# Tuning an antibody against an AlpA family phage regulator

The starting design is an antibody Fv modelled against an AlpA family phage regulatory protein from an unclassified Luteibacter. Its heavy chain (HC) makes most of the contact, resting on the target's helices and adjoining loops, while its light chain (LC) meets the C-terminal tail.

Target: MAAANDDSMWNADAVAAFLGGVSRRHFLERIACKPGFPTPYQLSRKVKLWYPSEVKDWVKRNRINQAA

Starting design: VH: EVQLVESGGGLVQPGGSLRLSCAASGFTLFFYIIHWVRQAPGKGLEWVASIDPQLDEISYADSVKGRFTISADTSKNTAYLQMNSLRAEDTAVYYCARARVKYDFLPEEPNGADYWGQGTLVTVSS VL: DIQMTQSPSSLSASVGDRVTITCRASQSIGNYLAWYQQKPGKAPKLLIYSASTLQSGVPSRFSGSRSGTDFTLTISSLQPEDFATYYCQQSLQPLRITFGQGTKVEIK

Co-folded model of the target and the binder:
Amino acid sequence: MAAANDDSMWNADAVAAFLGGVSRRHFLERIACKPGFPTPYQLSRKVKLWYPSEVKDWVKRNRINQAA
Amino acid sequence: EVQLVESGGGLVQPGGSLRLSCAASGFTLFFYIIHWVRQAPGKGLEWVASIDPQLDEISYADSVKGRFTISADTSKNTAYLQMNSLRAEDTAVYYCARARVKYDFLPEEPNGADYWGQGTLVTVSS
Amino acid sequence: DIQMTQSPSSLSASVGDRVTITCRASQSIGNYLAWYQQKPGKAPKLLIYSASTLQSGVPSRFSGSRSGTDFTLTISSLQPEDFATYYCQQSLQPLRITFGQGTKVEIK
Repeated sequence: MAAANDDSMWNADAVAAFLGGVSRRHFLERIACKPGFPTPYQLSRKVKLWYPSEVKDWVKRNRINQAA
Repeated sequence: EVQLVESGGGLVQPGGSLRLSCAASGFTLFFYIIHWVRQAPGKGLEWVASIDPQLDEISYADSVKGRFTISADTSKNTAYLQMNSLRAEDTAVYYCARARVKYDFLPEEPNGADYWGQGTLVTVSS
Repeated sequence: DIQMTQSPSSLSASVGDRVTITCRASQSIGNYLAWYQQKPGKAPKLLIYSASTLQSGVPSRFSGSRSGTDFTLTISSLQPEDFATYYCQQSLQPLRITFGQGTKVEIK
């Protein structure tokens, strides 16, 4: 696939581990649904994959800059 | 318990090199920003460099850019400061400190550098 | 670059005095400001983060406040162990922090 390489993508467990302090379930139920979170590539009914770079970019955009 | 221990300081001639280590215990380095902060004798605190291992982000103070390199080895839970082309004005106690960026998708955490090492002295003189 | 201008550079005070130290940011930083205490030969110790939140284990005589880009550290009744140098630090830019130049609190 020209746009993706499955060897480089993260499943839900890997994303949760990367974020730290959250379970796979918490990630899927509370974080993955947040505005602008990357849309997963759905390989099968049970397998969702994310590009690490897109997850990292989303995390960077969601740093809390103090709103006064 | 959370600890940071600096090592690798010493006496070096101008133009020389040193590598400082910041060994972390009681927490996972990957999830924290590590700052190097120095203090020349009788002077205030001066930020030197920062690394966010989670996001692969690095920043340097202008005074050290191009001469110093910050890195982290998460398998050893240790951060490093490689100091090249050292100058007399680099003479200082070098501290490492941890900090965490606040995100609304994670539990609230302190926004300051809550733990510091005890420092390691670097003296640059002929 | 965000500049942190701290005043005074030093002050002399007696045990029991109310001490006020100020720090001004060169631009808006919201509440992303921390205060540190440093004693000779020791690493800095975090006192206050988020402008006004007291770090665990820090005595309640320490407090912080913000008015716009002006920040204040107050010690309500100075104790013998409070003679030290105090620094403010902005963390709006979490990978490019800056410190004030420090305020030395000395015994009168």

All structures and binding outcomes here are computed, and none has been measured. Numbering runs sequentially along each chain.

CDR-H1 lies against target Phe18 and Gly20, and acidic CDR-H2 residues pair with target Lys56, Lys60 and Arg63. CDR-H3 follows the target's Asn62 to Ile64 and sets HC Phe105 into a largely hydrophobic patch. Each mutant is compared with the reference, meaning the best design so far.

## LC Tyr32→Arg

Does LC Tyr32→Arg strengthen the antibody's hold? No, predicted binding stays roughly where it was. Arginine keeps this CDR-L1 position's hydrogen bond to the target's Ile64 backbone, and losing contact with neighbouring Asn65 appears to cost little. Tyrosine stays.

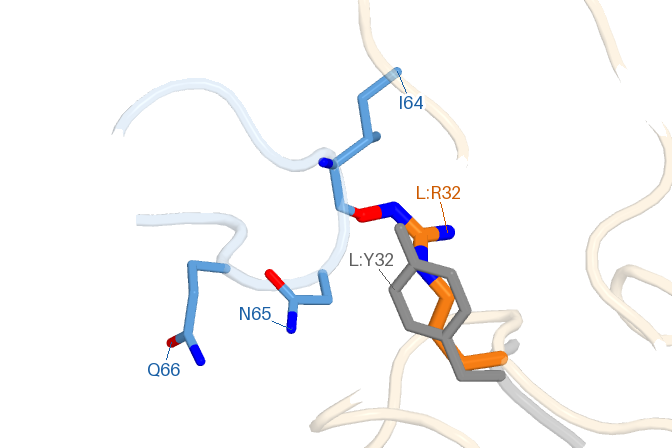
LC Tyr32→Arg beside target Ile64, Asn65 and Gln66, with the old side chain gray, the new one orange and target residues blue. These views use one predicted model apiece and draw its polar contacts as dashes; the text follows the consensus of the predictions, so the two can differ.

## HC Asp104→Phe

Does HC Asp104→Phe reduce affinity? No, computed affinity is about the same. In CDR-H3, aspartate touches only target Ile64, whereas the ring also reaches Lys34, Trp58 and Asn62. LC Leu92 gains contact with target Ala67, but HC Phe105 loses target Lys34, so the adjacent rings may compete for one surface. The change is dropped.

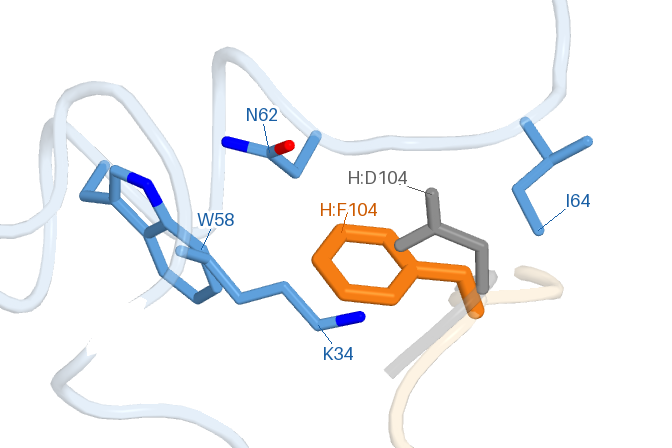
HC Asp104→Phe with target Lys34, Trp58, Asn62 and Ile64.

## HC Asp56→Trp

After HC Asp56→Trp, how does the mutant compare with the reference? It is predicted to bind far worse. This CDR-H2 aspartate forms a salt bridge with target Lys56, which bulky, neutral tryptophan cannot replace. No reliable bound arrangement emerges, so blaming charge or bulk is an inference.

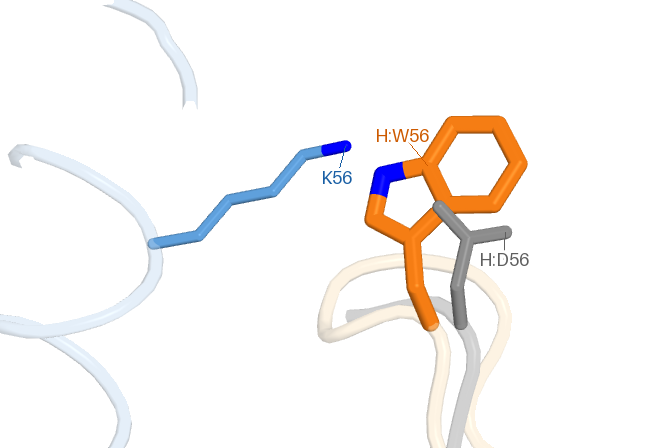
HC Asp56→Trp laid onto the reference pose near target Lys56.

## HC Asp52→Leu

Imagine the reference with only HC Asp52→Leu. How would its affinity compare? It is predicted to be higher, and this mutant becomes the reference. The CDR-H2 salt bridge to target Arg63 disappears, and leucine finds no lasting contact. Elsewhere, HC Asp104 gains a backbone hydrogen bond with target Asn62, while HC Tyr103 stops touching that residue. CDR-H3 may settle better, though the local contacts don't explain the gain.

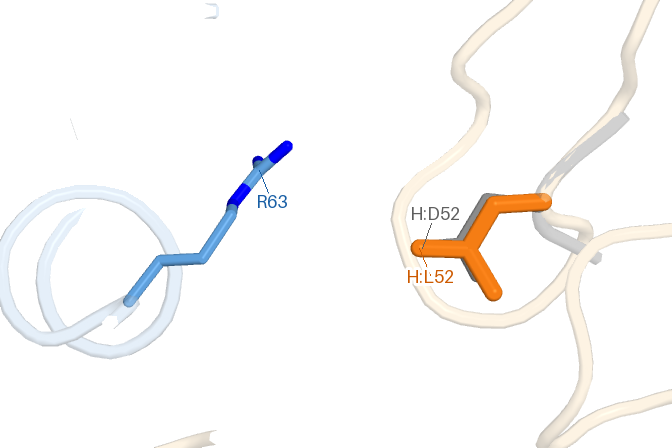
HC Asp52→Leu near target Arg63.

## HC Leu106→Phe

Does HC Leu106→Phe tighten binding? No, modelled binding hardly moves. The CDR-H3 leucine grazes target Leu19, Gly20 and Val22, and the larger ring rests against Val22. That contact may be too peripheral to matter, and leucine stays.

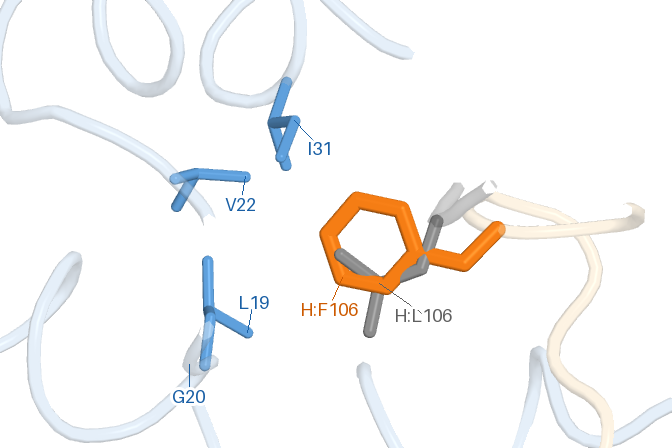
HC Leu106→Phe with target Leu19, Gly20, Val22 and Ile31.

## HC Phe30→Arg

Does HC Phe30→Arg lower affinity? Yes, predicted affinity falls. The CDR-H1 ring lies against target Phe18, while arginine only brushes target Ala17. A flexible, charged side chain seems a poor substitute for that aromatic pairing.

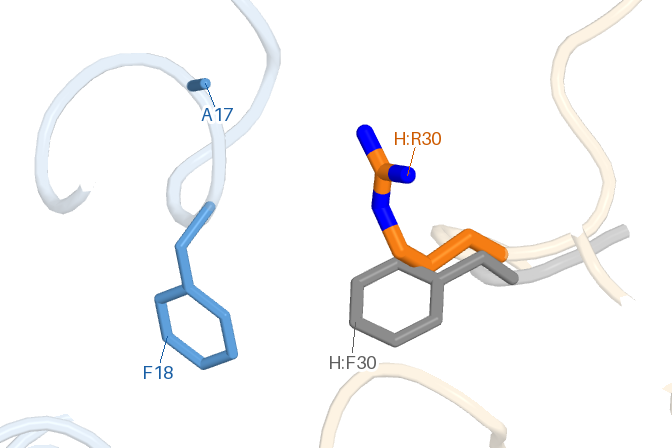
HC Phe30→Arg beside target Ala17 and Phe18.

## LC Pro94→Leu

With LC Pro94→Leu, how does binding compare with the reference? It is predicted to be comparable. Either CDR-L3 side chain rests against target Asn65, suggesting that proline's rigidity is dispensable. HC Lys102 also picks up Asn65 without evident benefit, so proline remains.

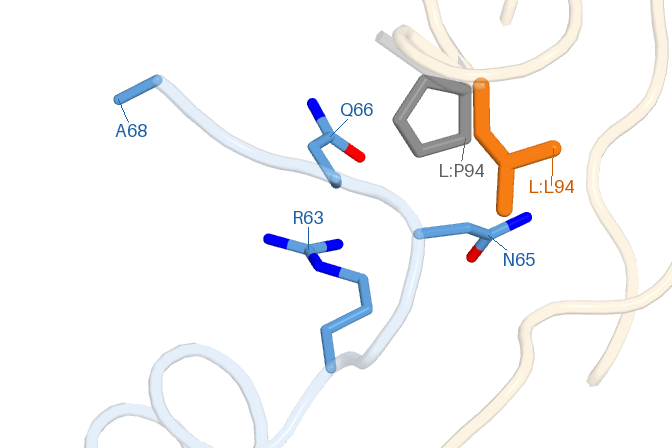
LC Pro94→Leu with target Arg63, Asn65, Gln66 and Ala68.

## LC Leu92→Pro

Suppose the only difference is LC Leu92→Pro. What happens to affinity? It is expected to be roughly unchanged. This CDR-L3 position trades contact with target Ala67 for glancing touches on Asn65 and Gln66. The tip of the tail may contribute little, and leucine is kept.

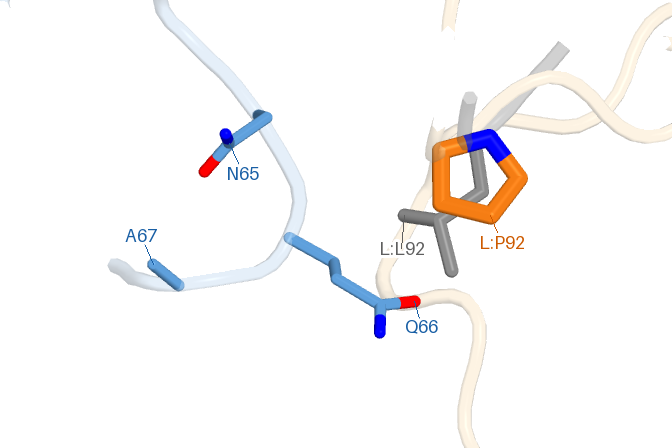
LC Leu92→Pro near target Asn65, Gln66 and Ala67.

## HC Asp104→Ser

Does HC Asp104→Ser strengthen the hold on the target? Yes, predicted binding improves, making this the new reference. Serine gives up packing against target Asn62 and Ile64, but keeps the backbone pairing with Asn62 and adds hydrogen bonds to its backbone and side chain. Phenylalanine also removed the charge, in an earlier design, without helping, so the small hydroxyl's fit is the likelier cause.

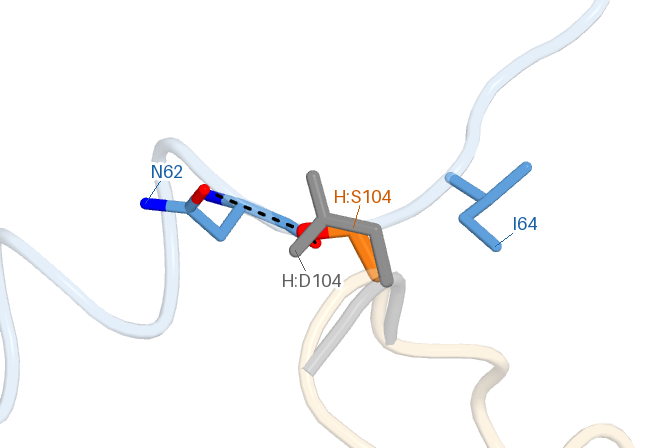
HC Asp104→Ser with target Asn62 and Ile64.

## HC Phe105→His

Does HC Phe105→His reduce affinity? Yes, computed affinity drops sharply. Phenylalanine nestles among target Leu19, Lys34, Trp58, Val59 and Asn62, whereas the mutant cannot be placed with confidence. Histidine is probably too small and polar for this greasy patch.

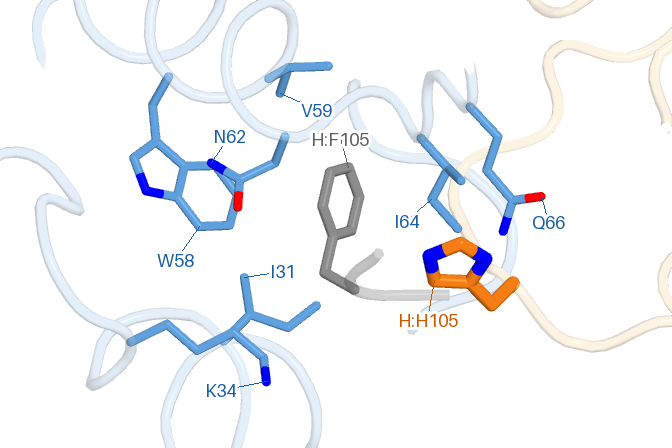
HC Phe105→His laid onto the reference pose near target Ile31, Lys34, Trp58, Val59 and Asn62.

## HC Asp56→Lys

Following HC Asp56→Lys, how does the antibody fare? It is predicted to bind worse than the reference. The salt bridge to target Lys56 gives way to neighbouring positive charges, and HC Leu55 loses contact with that lysine too. Together with the tryptophan result, this suggests that the negative charge matters.

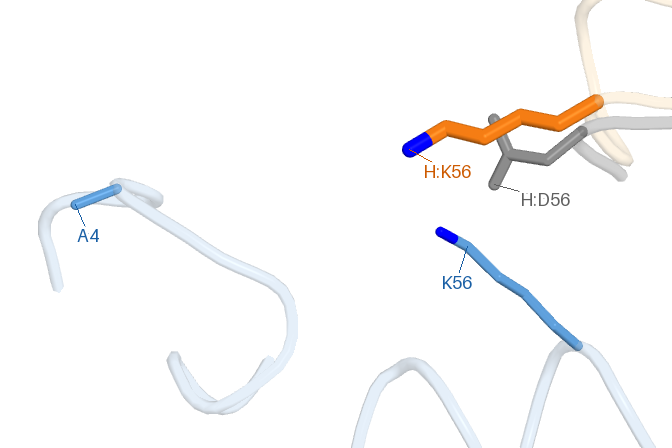
HC Asp56→Lys near target Ala4 and Lys56.

## LC Tyr32→Phe

Picture the reference with just LC Tyr32→Phe. How would affinity compare? It is predicted to be far lower, with no dependable bound structure. In the reference, tyrosine hydrogen bonds to the backbone of target Ile64 and Gln66 and leans on Asn65 and Gln66. Phenylalanine lacks the hydroxyl. Since arginine was tolerated earlier, donating a hydrogen bond may matter more than the ring.

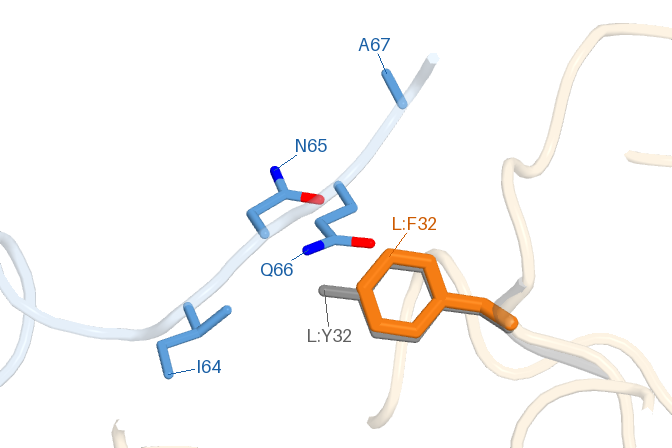
LC Tyr32→Phe laid onto the reference pose beside target Ile64 through Ala67.

## HC Phe105→Val

Does HC Phe105→Val improve the grip? No, modelled binding is much weaker, and no convincing complex forms. Valine is hydrophobic but presumably too short to span the patch around target Leu19, Trp58 and Val59. Read alongside histidine, it suggests a need for both size and nonpolar character.

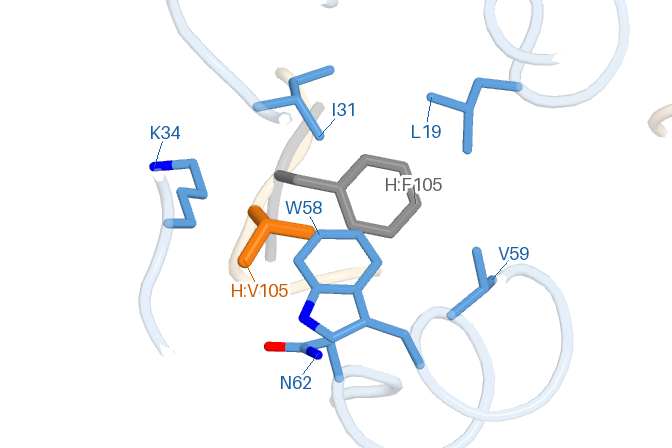
HC Phe105→Val with target Leu19, Ile31, Lys34, Trp58, Val59 and Asn62.

## HC Lys102→Met

Does HC Lys102→Met cost affinity? No, predicted affinity rises, and the mutant becomes the reference. Both CDR-H3 residues lie against target Ile64 and pair with its backbone, but uncharged methionine may suit that nonpolar neighbour better.

Shifts elsewhere could also contribute. HC Phe31 reaches target Leu19, the LC Ser91 backbone hydrogen bonds to target Asn65, and LC Pro94 settles against Asn65, while LC Tyr32 lets go of target Gln66.

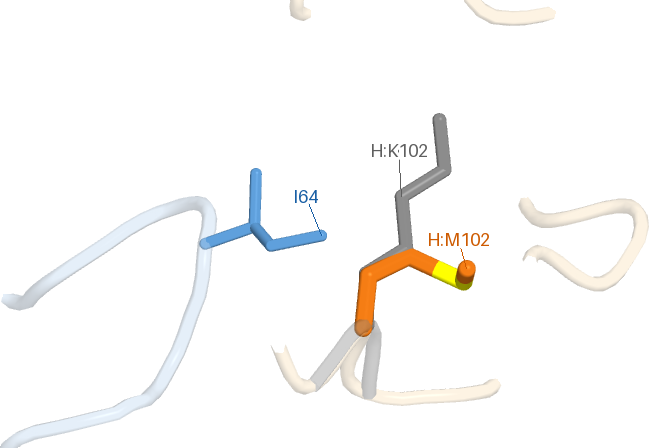
HC Lys102→Met beside target Ile64.

## HC Ala99→Glu

After HC Ala99→Glu, how does the mutant measure up to the reference? It is predicted to bind comparably. Neither side chain at this CDR-H3 position keeps in touch with the target, so the new charge apparently has no partner there. Alanine stays.

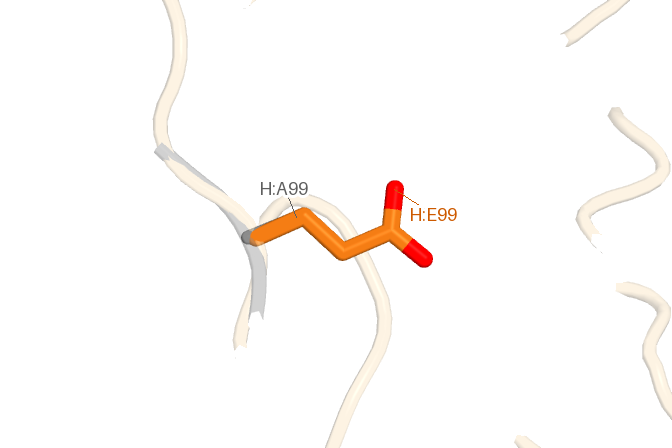
HC Ala99→Glu, with no target residue close enough to draw.

## The resulting design

The best design combines HC Asp52→Leu, Asp104→Ser and Lys102→Met. It is predicted to bind far better than the start, with moderate confidence in the modelled interface.

Final design: VH: EVQLVESGGGLVQPGGSLRLSCAASGFTLFFYIIHWVRQAPGKGLEWVASILPQLDEISYADSVKGRFTISADTSKNTAYLQMNSLRAEDTAVYYCARARVMYSFLPEEPNGADYWGQGTLVTVSS VL: DIQMTQSPSSLSASVGDRVTITCRASQSIGNYLAWYQQKPGKAPKLLIYSASTLQSGVPSRFSGSRSGTDFTLTISSLQPEDFATYYCQQSLQPLRITFGQGTKVEIK

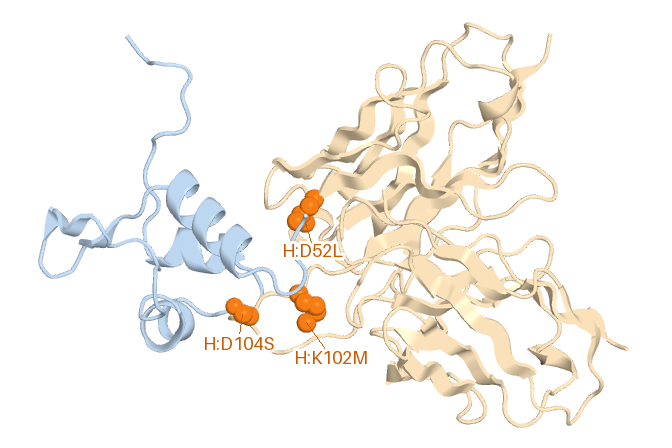
The whole final complex, with the target pale blue, the antibody pale orange and the changed side chains as orange spheres.

## What this target wants from a binder

The predictions favor a large, nonpolar ring at HC 105 for the patch around target Trp58, an aromatic at HC 30 against target Phe18, and an acid at HC 56 facing target Lys56. Yet not every salt bridge earns its place, since leucine outperforms aspartate at HC 52.

Toward the tail, they favor a small hydroxyl at HC 104 for target Asn62 and an uncharged, nonpolar side chain at HC 102 beside target Ile64. A hydrogen bond donor looks safest at LC 32, although tyrosine retains only its packing against target Asn65 in the final model.

They argue against shrinking HC 105 or making it polar, putting arginine at HC 30, replacing the HC 56 acid, or stripping the LC 32 hydroxyl. Extra bulk at HC 104 or 106 brings no predicted gain, nor do the swaps tried in CDR-L3.